Designing a minibinder against a MarR family regulator

The target is a DNA-binding transcriptional regulator of the MarR family from Microlunatus sagamiharensis, or possibly one domain of it. Its site combines the face of a long helix with the end of a shorter helix and nearby strands and loops.

Target sequence: MSSPSVMAEAVRNLRQMILAGEHYRQAFASAAGLGATESQALSYLAVHGDSGQTVLARDLGLTSSASTALVDRLERQGVAERVRHPRDRRRTIVHLTERGLMIVAESQRWLAETMAQVDEGELERVSASLGFIAETLQGRTATGEERHWAGLTHALPA

Starting binder, 70 residues: SEDELIEELERKFRRFLRFFRRYMESYFSSSSSSSSSSSPIRERIIEYTIEFLKELFDRRIKRIKEEYEE

In silico complex, binder last:
Amino acid sequence: MSSPSVMAEAVRNLRQMILAGEHYRQAFASAAGLGATESQALSYLAVHGDSGQTVLARDLGLTSSASTALVDRLERQGVAERVRHPRDRRRTIVHLTERGLMIVAESQRWLAETMAQVDEGELERVSASLGFIAETLQGRTATGEERHWAGLTHALPA
Amino acid sequence: SEDELIEELERKFRRFLRFFRRYMESYFSSSSSSSSSSSPIRERIIEYTIEFLKELFDRRIKRIKEEYEE
């Protein structure tokens, strides 16, 4: 009985991890009563902290009106709120409420429980590998977007 | 002032962390009452989650300082 090559197995495992991660994000967002864009906003705030509404809109690729609608939904759900900028009352900061912070913390706990399944003696090595893979994938994706996936476009028939 | 705002936020955050730690302890108590092998793992998960929250708070303070300087 032959085993698949290590490269084939590694690529399969990476694809499976991406699919599992997408499922996790969707299931967690649904359980928290959040839509996809709302979940993206909470993830952004978990990485960057309180953010100006204009900066949030820019970094999520939203128009001004879409970002206003997003923040309205976040406020209605009680997970974020608008706070006036301390030096410029026309500027709005989006701040996680305690409920929003609980949701983010629950997500972190769940991921920590997932990582706790890794043997303690291997955790550092696994962590380094995950970091490298994530960084490499992110960089390769940005290159693909910059080139508008030129290689893929030429390979596909009209 | 900036200093007064930051001090208030630090107080609120410390209160939240105390609440969250008790919440986590209650969560683990209710989910596995007979597992003796999970105690060191529970503490690790709590510690890592608390550190995550602290890093998030530090980013919030950094951003506030940057906005005051604009």

All structures and binding effects here are model predictions, not experimental findings.

The binder's first helix lays Phe16, Phe20, Tyr23 and Met24 along the target's long helix, between Glu98 and Arg109. Its second helix runs from the target's Glu120 toward the loop around His85. Each mutant is built on, and compared with, the best design so far, called the incumbent.

The first mutant has tryptophan in place of Ile45 and lysine in place of Glu70, and predicted affinity falls sharply. Ile45 ordinarily packs against the target's Ala112 and Glu113, and Glu70 forms a salt bridge with its Arg91. The mutant has no reliable modeled placement. Crowding by the large ring or repulsion between lysine and arginine could each be responsible.

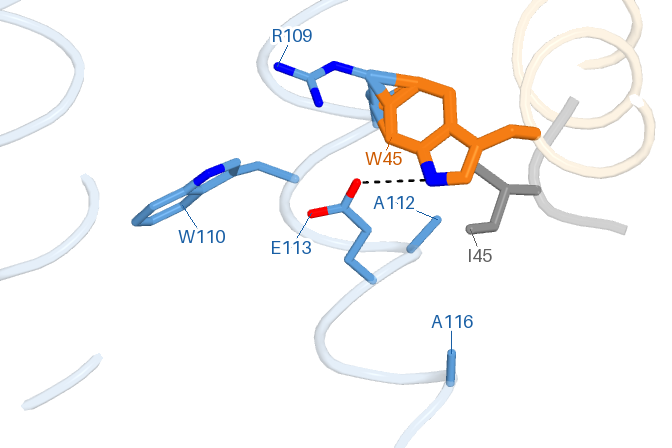
Tryptophan (orange) in place of Ile45 (gray), with the target's Arg109, Trp110, Ala112, Glu113 and Ala116 (blue). Only one of the repeated predictions is pictured each time, with dashes for its possible hydrogen bonds; the text follows the consensus of the predictions, so the two can differ.

With glutamate in place of Tyr27, the binder likely ranks alongside the incumbent. The tyrosine, in a binder loop, packs against and hydrogen-bonds to the target's Arg109. Glutamate makes no lasting contact despite its complementary charge, so the tyrosine's interactions appear dispensable.

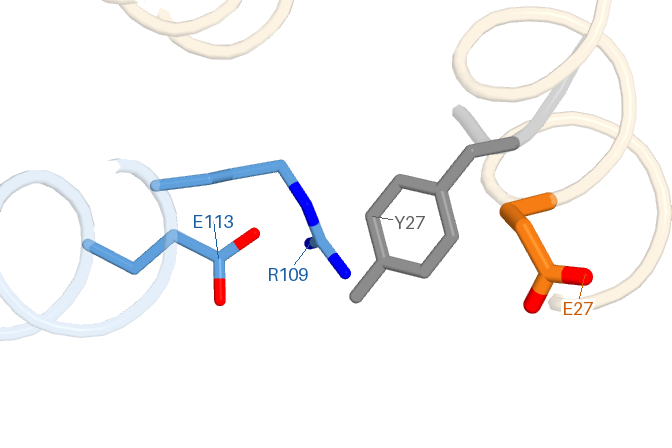
Glutamate in place of Tyr27, with the target's Arg109 and Glu113.

The modeled complex suggests that asparagine in place of Arg44 leaves binding about unchanged. The salt bridge to the target's Glu120 disappears, while the binder's Phe28 begins packing against the target's Glu113. Either that compensates or this peripheral charge pair contributes little.

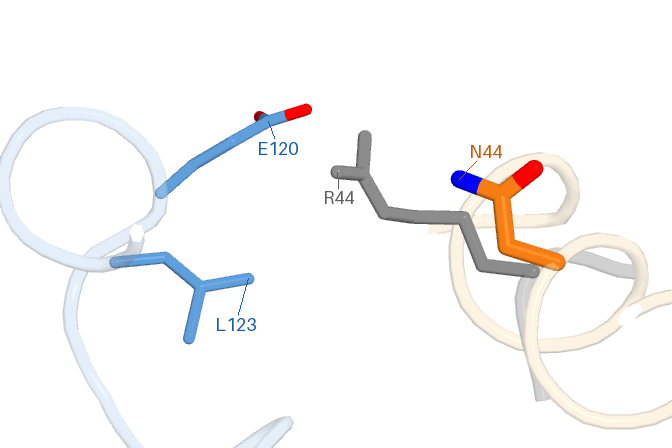
Asparagine in place of Arg44, with the target's Glu120 and Leu123.

With lysine in place of Leu53, the binder is predicted to underperform the incumbent badly. The leucine, in the middle of the second helix, rests on the target's Ala105, and the lysine mutant finds no dependable docked position. Burying a charge against this nonpolar surface is probably too costly.

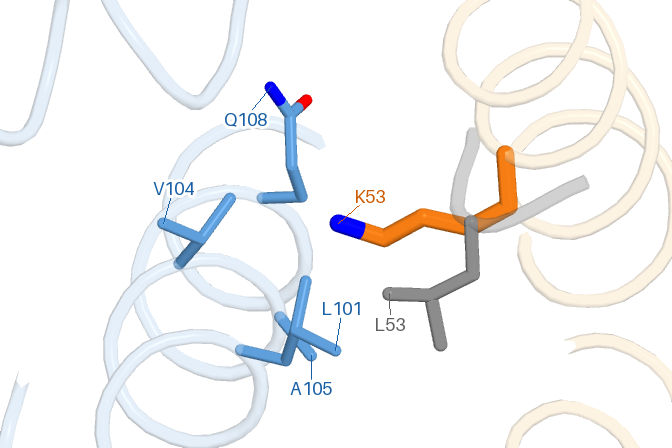
Lysine in place of Leu53, with the target's Leu101, Val104, Ala105 and Gln108.

With methionine in place of both Phe16 and Ile45, computed affinity comes out far behind. Phe16 normally covers the target's Glu98, Leu101 and Met102, and Ile45 its Ala112 and Glu113. The mutant cannot be placed with confidence. Methionine is greasy but flexible, so shape may matter at one or both positions.

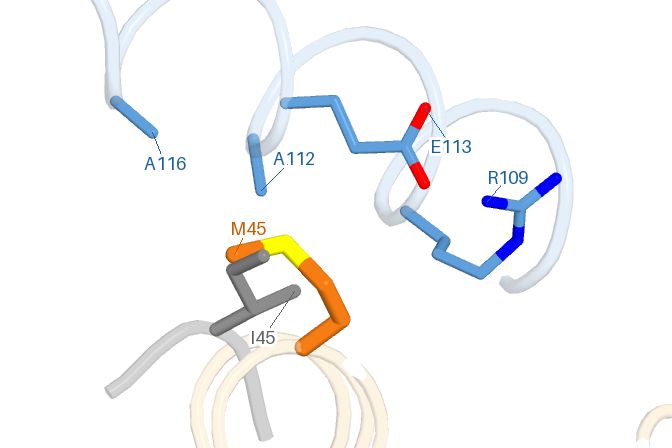
Methionine in place of Ile45, with the target's Arg109, Ala112, Glu113 and Ala116.

Modeling puts aspartate in place of Tyr27 far above the incumbent. A salt bridge to the target's Arg109 replaces the tyrosine's packing and hydrogen bond. Elsewhere, the binder's Phe20 gains packing on the target's Glu106, Glu67 gains packing on Pro86, and Arg63 pairs with Asp50. Since glutamate brought no benefit, the shorter side chain may position the charge better. This mutant becomes the incumbent.

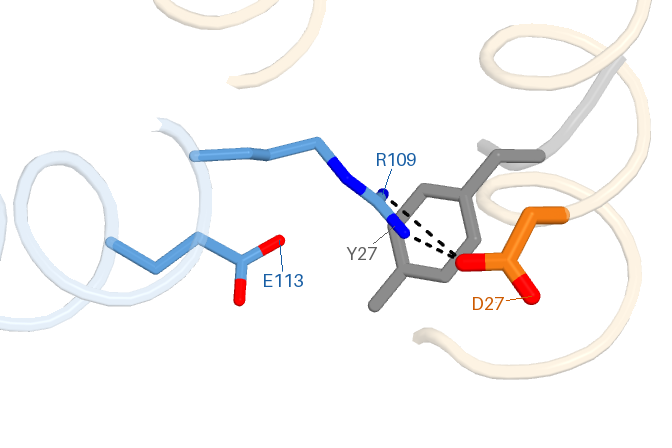
Aspartate in place of Tyr27, with the target's Arg109 and Glu113.

For tryptophan in place of Tyr68, predicted affinity goes down. Both rings pack against the target's Pro86, but the backbone hydrogen bond to its Arg87 is lost. Despite some new contacts elsewhere, the binder's Leu53 leaves the target's Leu101, Arg60 stops packing on His95, and Arg63 loses its salt bridge to Asp50. The cost may lie in this wider shift.

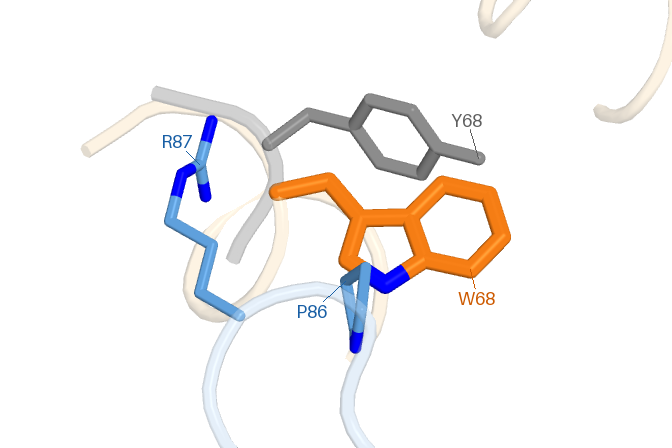
Tryptophan in place of Tyr68, with the target's Pro86 and Arg87.

With tyrosine in place of Leu56 and tryptophan in place of Glu67, the binder likely ranks above the incumbent. Where leucine touches only the target's Ala46, tyrosine also reaches Leu96 and Leu101. Tryptophan gives up a backbone hydrogen bond to the target's Arg87, but keeps the packing on His85 and Pro86 and adds Asp50 and Ile93. Both rings plausibly bury more surface, though neither can be credited alone. The pair is carried forward in the new incumbent.

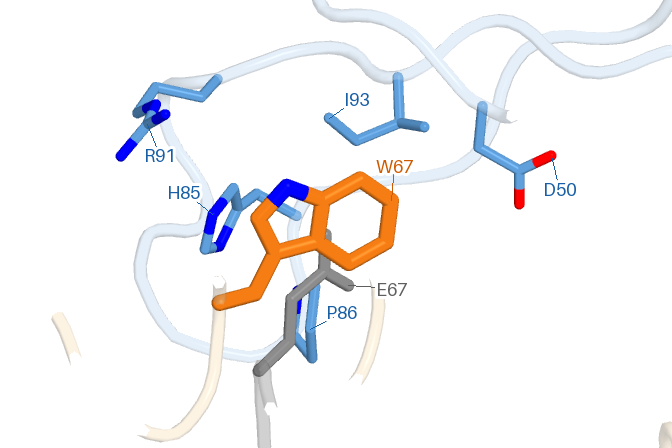
Tryptophan in place of Glu67, with the target's Asp50, His85, Pro86, Arg91 and Ile93.

The model suggests that tyrosine in place of Arg59, with aspartate in place of Tyr68, loosens binding. Arg59 hydrogen-bonds to the backbone of the target's Ala46 and Val47, at a helix end whose free carbonyls suit a positive donor. Tyrosine retains only packing on the target's His48. Asp68 forms a salt bridge with the target's Arg87 but forfeits the ring's packing and the backbone hydrogen bond. Either trade could explain the decline.

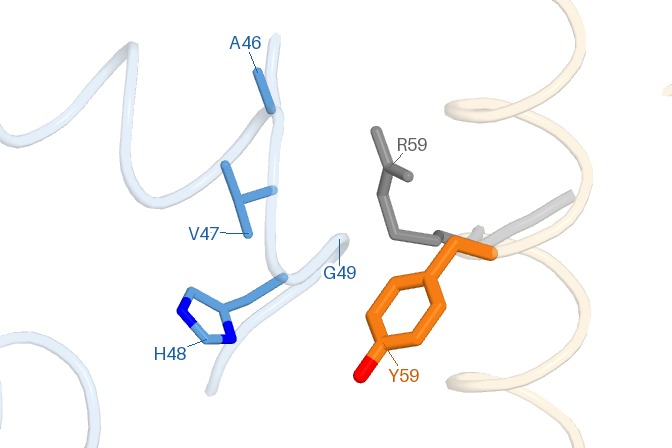
Tyrosine in place of Arg59, with the target's Ala46, Val47, His48 and Gly49.

With asparagine in place of Arg60, the binder is expected to match the incumbent, which stays. Arginine forms a salt bridge with the target's Asp50 and packs on His95. Asparagine instead hydrogen-bonds to the side chain and backbone of Asp50 and packs on Gly49, apparently a fair exchange.

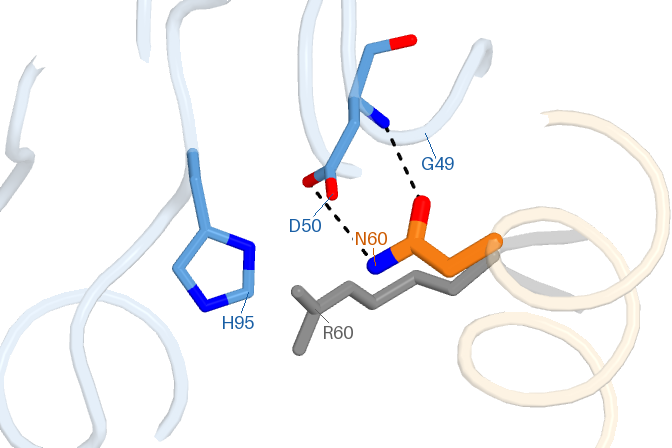
Asparagine in place of Arg60, with the target's Gly49, Asp50 and His95.

With glutamine in place of Thr49 and tryptophan in place of Tyr68, computed affinity comes out behind. Threonine only grazes the target's Ala105 and Arg109, whereas glutamine hydrogen-bonds to the backbone of the former and packs on the latter. Trp68 keeps the backbone bond to the target's Arg87 but loses the packing there and on Pro86, and the binder's Ile45 leaves the target's Ala116. The lost packing may outweigh the new bond.

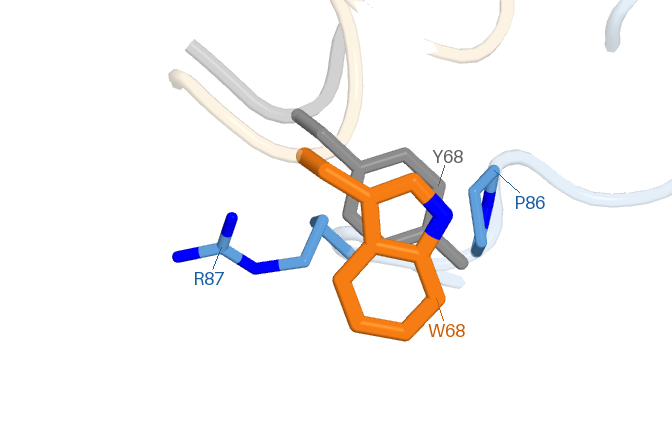
Tryptophan in place of Tyr68, with the target's Pro86 and Arg87.

Modeling puts the mutant with arginine in place of Ile45 and methionine in place of Arg63 far below the incumbent. Ile45 spans the target's Arg109, Ala112, Glu113 and Ala116, while arginine touches only Glu113. Methionine cannot reproduce the hydrogen bonds from Arg63 to the backbone of the target's His48 and Asp50. Both losses probably contribute, in unknown shares.

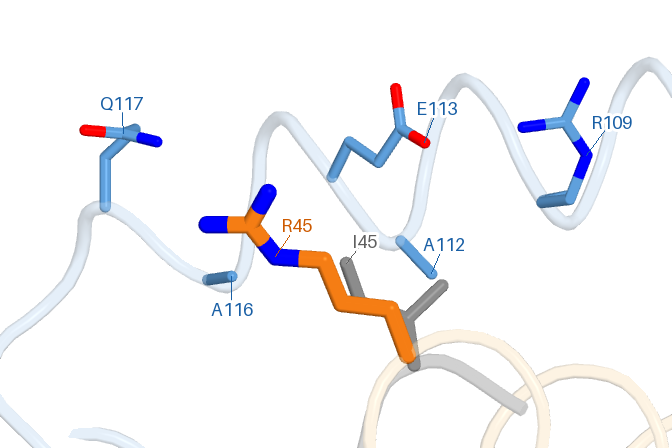
Arginine in place of Ile45, with the target's Arg109, Ala112, Glu113, Ala116 and Gln117.

For glutamate in place of Tyr56, predicted affinity drops steeply. Contact with the target's Ala46 survives, but packing on Leu96 and Leu101 goes. The earlier leucine also reached only Ala46, so a charge in this greasy patch likely adds to the penalty.

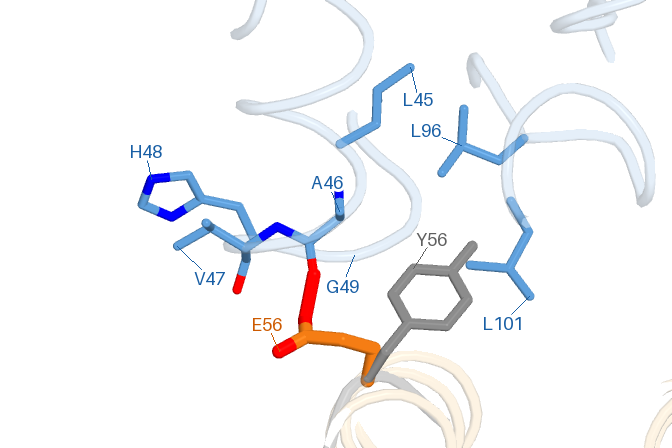
Glutamate in place of Tyr56, with the target's Leu45 through Gly49, Leu96 and Leu101.

With phenylalanine in place of Lys12 and tryptophan in place of Tyr68, the binder likely ranks alongside the incumbent. Lysine has no stable partner, while Phe12 packs on the target's Glu98 and Leu101. Trp68 loses packing on the target's Arg87 but holds both the backbone bond and the Pro86 contact. Keeping both may be why it is tolerated here.

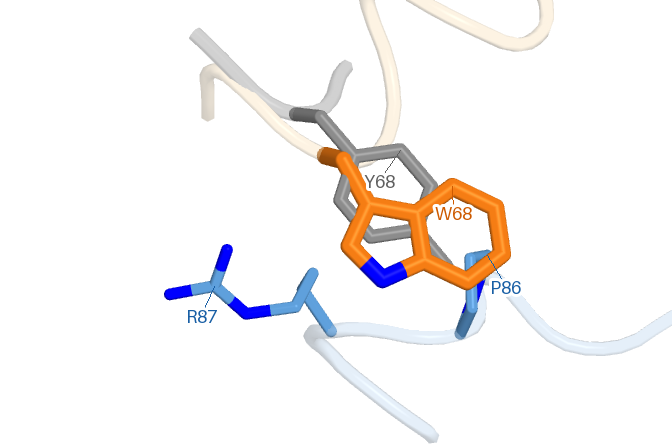
Tryptophan in place of Tyr68, with the target's Pro86 and Arg87.

The modeled complex suggests that phenylalanine in place of Lys12, on its own, leaves binding about the same. It again packs on the target's Glu98 and Leu101, so added contact need not mean added predicted affinity. It also seems unlikely that Phe12 masked a large tryptophan penalty in the previous mutant.

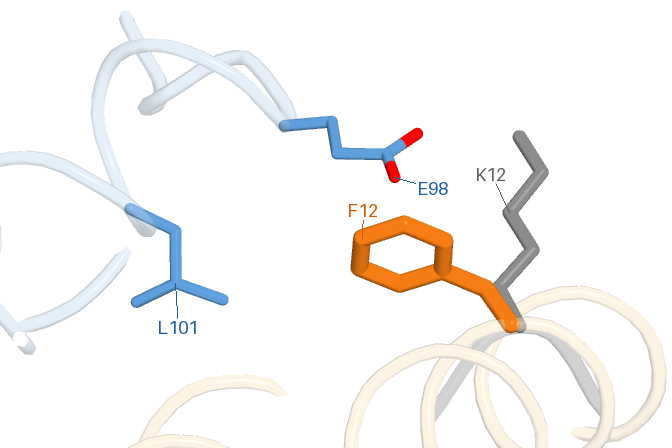
Phenylalanine in place of Lys12, with the target's Glu98 and Leu101.

With glutamate in place of Ser30 and proline in place of Phe52, the binder is predicted to underperform the incumbent. Neither residue at loop position 30 holds onto the target. Proline keeps contact with the target's Gln108 but loses Val104, and the packing of the binder's Phe16, Ile45 and Leu53 shifts. Proline distorts helices, making it the likelier cause, although it is not tested alone.

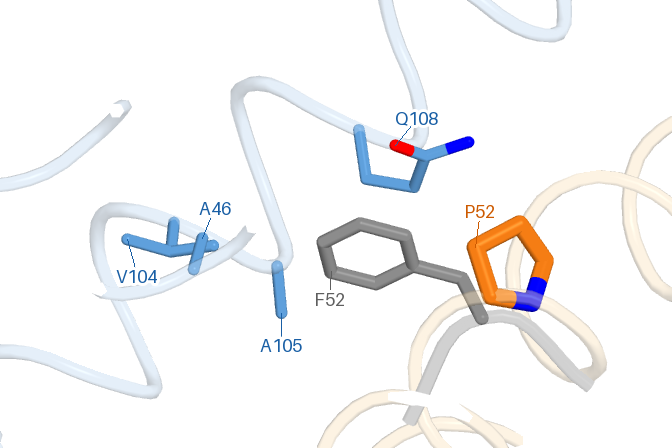
Proline in place of Phe52, with the target's Ala46, Val104, Ala105 and Gln108.

With leucine in place of Tyr23 and methionine in place of Trp67, computed affinity comes out even. Leucine keeps the packing on the target's Met102 but drops the packing and hydrogen bond to Glu106. Methionine loses the target's Asp50 yet still covers His85, Pro86 and Ile93. Nonpolar coverage may be what counts at both positions.

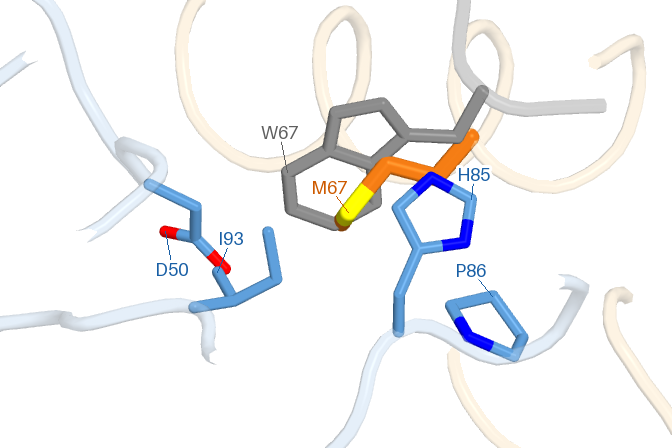
Methionine in place of Trp67, with the target's Asp50, His85, Pro86 and Ile93.

The overall best design carries aspartate in place of Tyr27, tyrosine in place of Leu56 and tryptophan in place of Glu67. It is predicted to bind far better than the starting design, with a confidently modeled interface.

Final binder: SEDELIEELERKFRRFLRFFRRYMESDFSSSSSSSSSSSPIRERIIEYTIEFLKEYFDRRIKRIKEWYEE

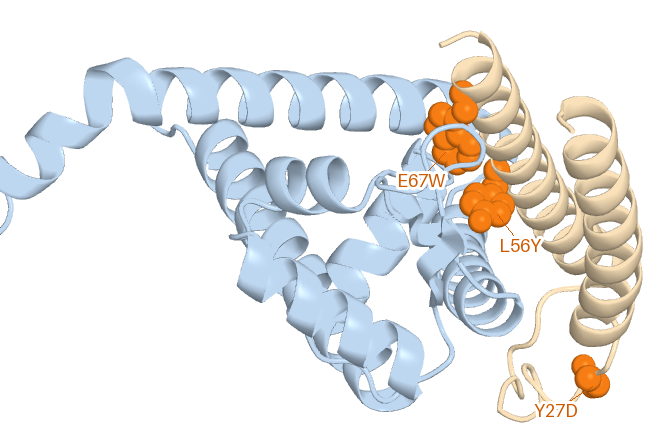
The final complex, with the target pale blue, the binder pale orange and side chains that differ from the start as orange spheres.

The predictions favor a nonpolar core along the target's long helix. The binder's Leu53 covers the target's Leu101 and Ala105, and Tyr56 links Ala46, Leu96 and Leu101. The binder's Phe16, Ile45 and Phe52 also look worth keeping, though they were changed only in pairs with other mutations. Near the target's His85 loop, a large nonpolar residue suits binder position 67, and no replacement improves on Tyr68.

Among polar residues, the predictions favor aspartate at binder position 27, although its salt bridge to the target's Arg109 does not persist in the final model, leaving the reason uncertain. The binder's Arg59 and Arg63 appear useful as donors to the target's backbone from Ala46 to Asp50, while positions 12, 44 and 60 tolerate the changes tried. The predictions argue against charges at binder positions 53 and 56 and, less directly, against replacing Ile45 or putting proline in the second helix.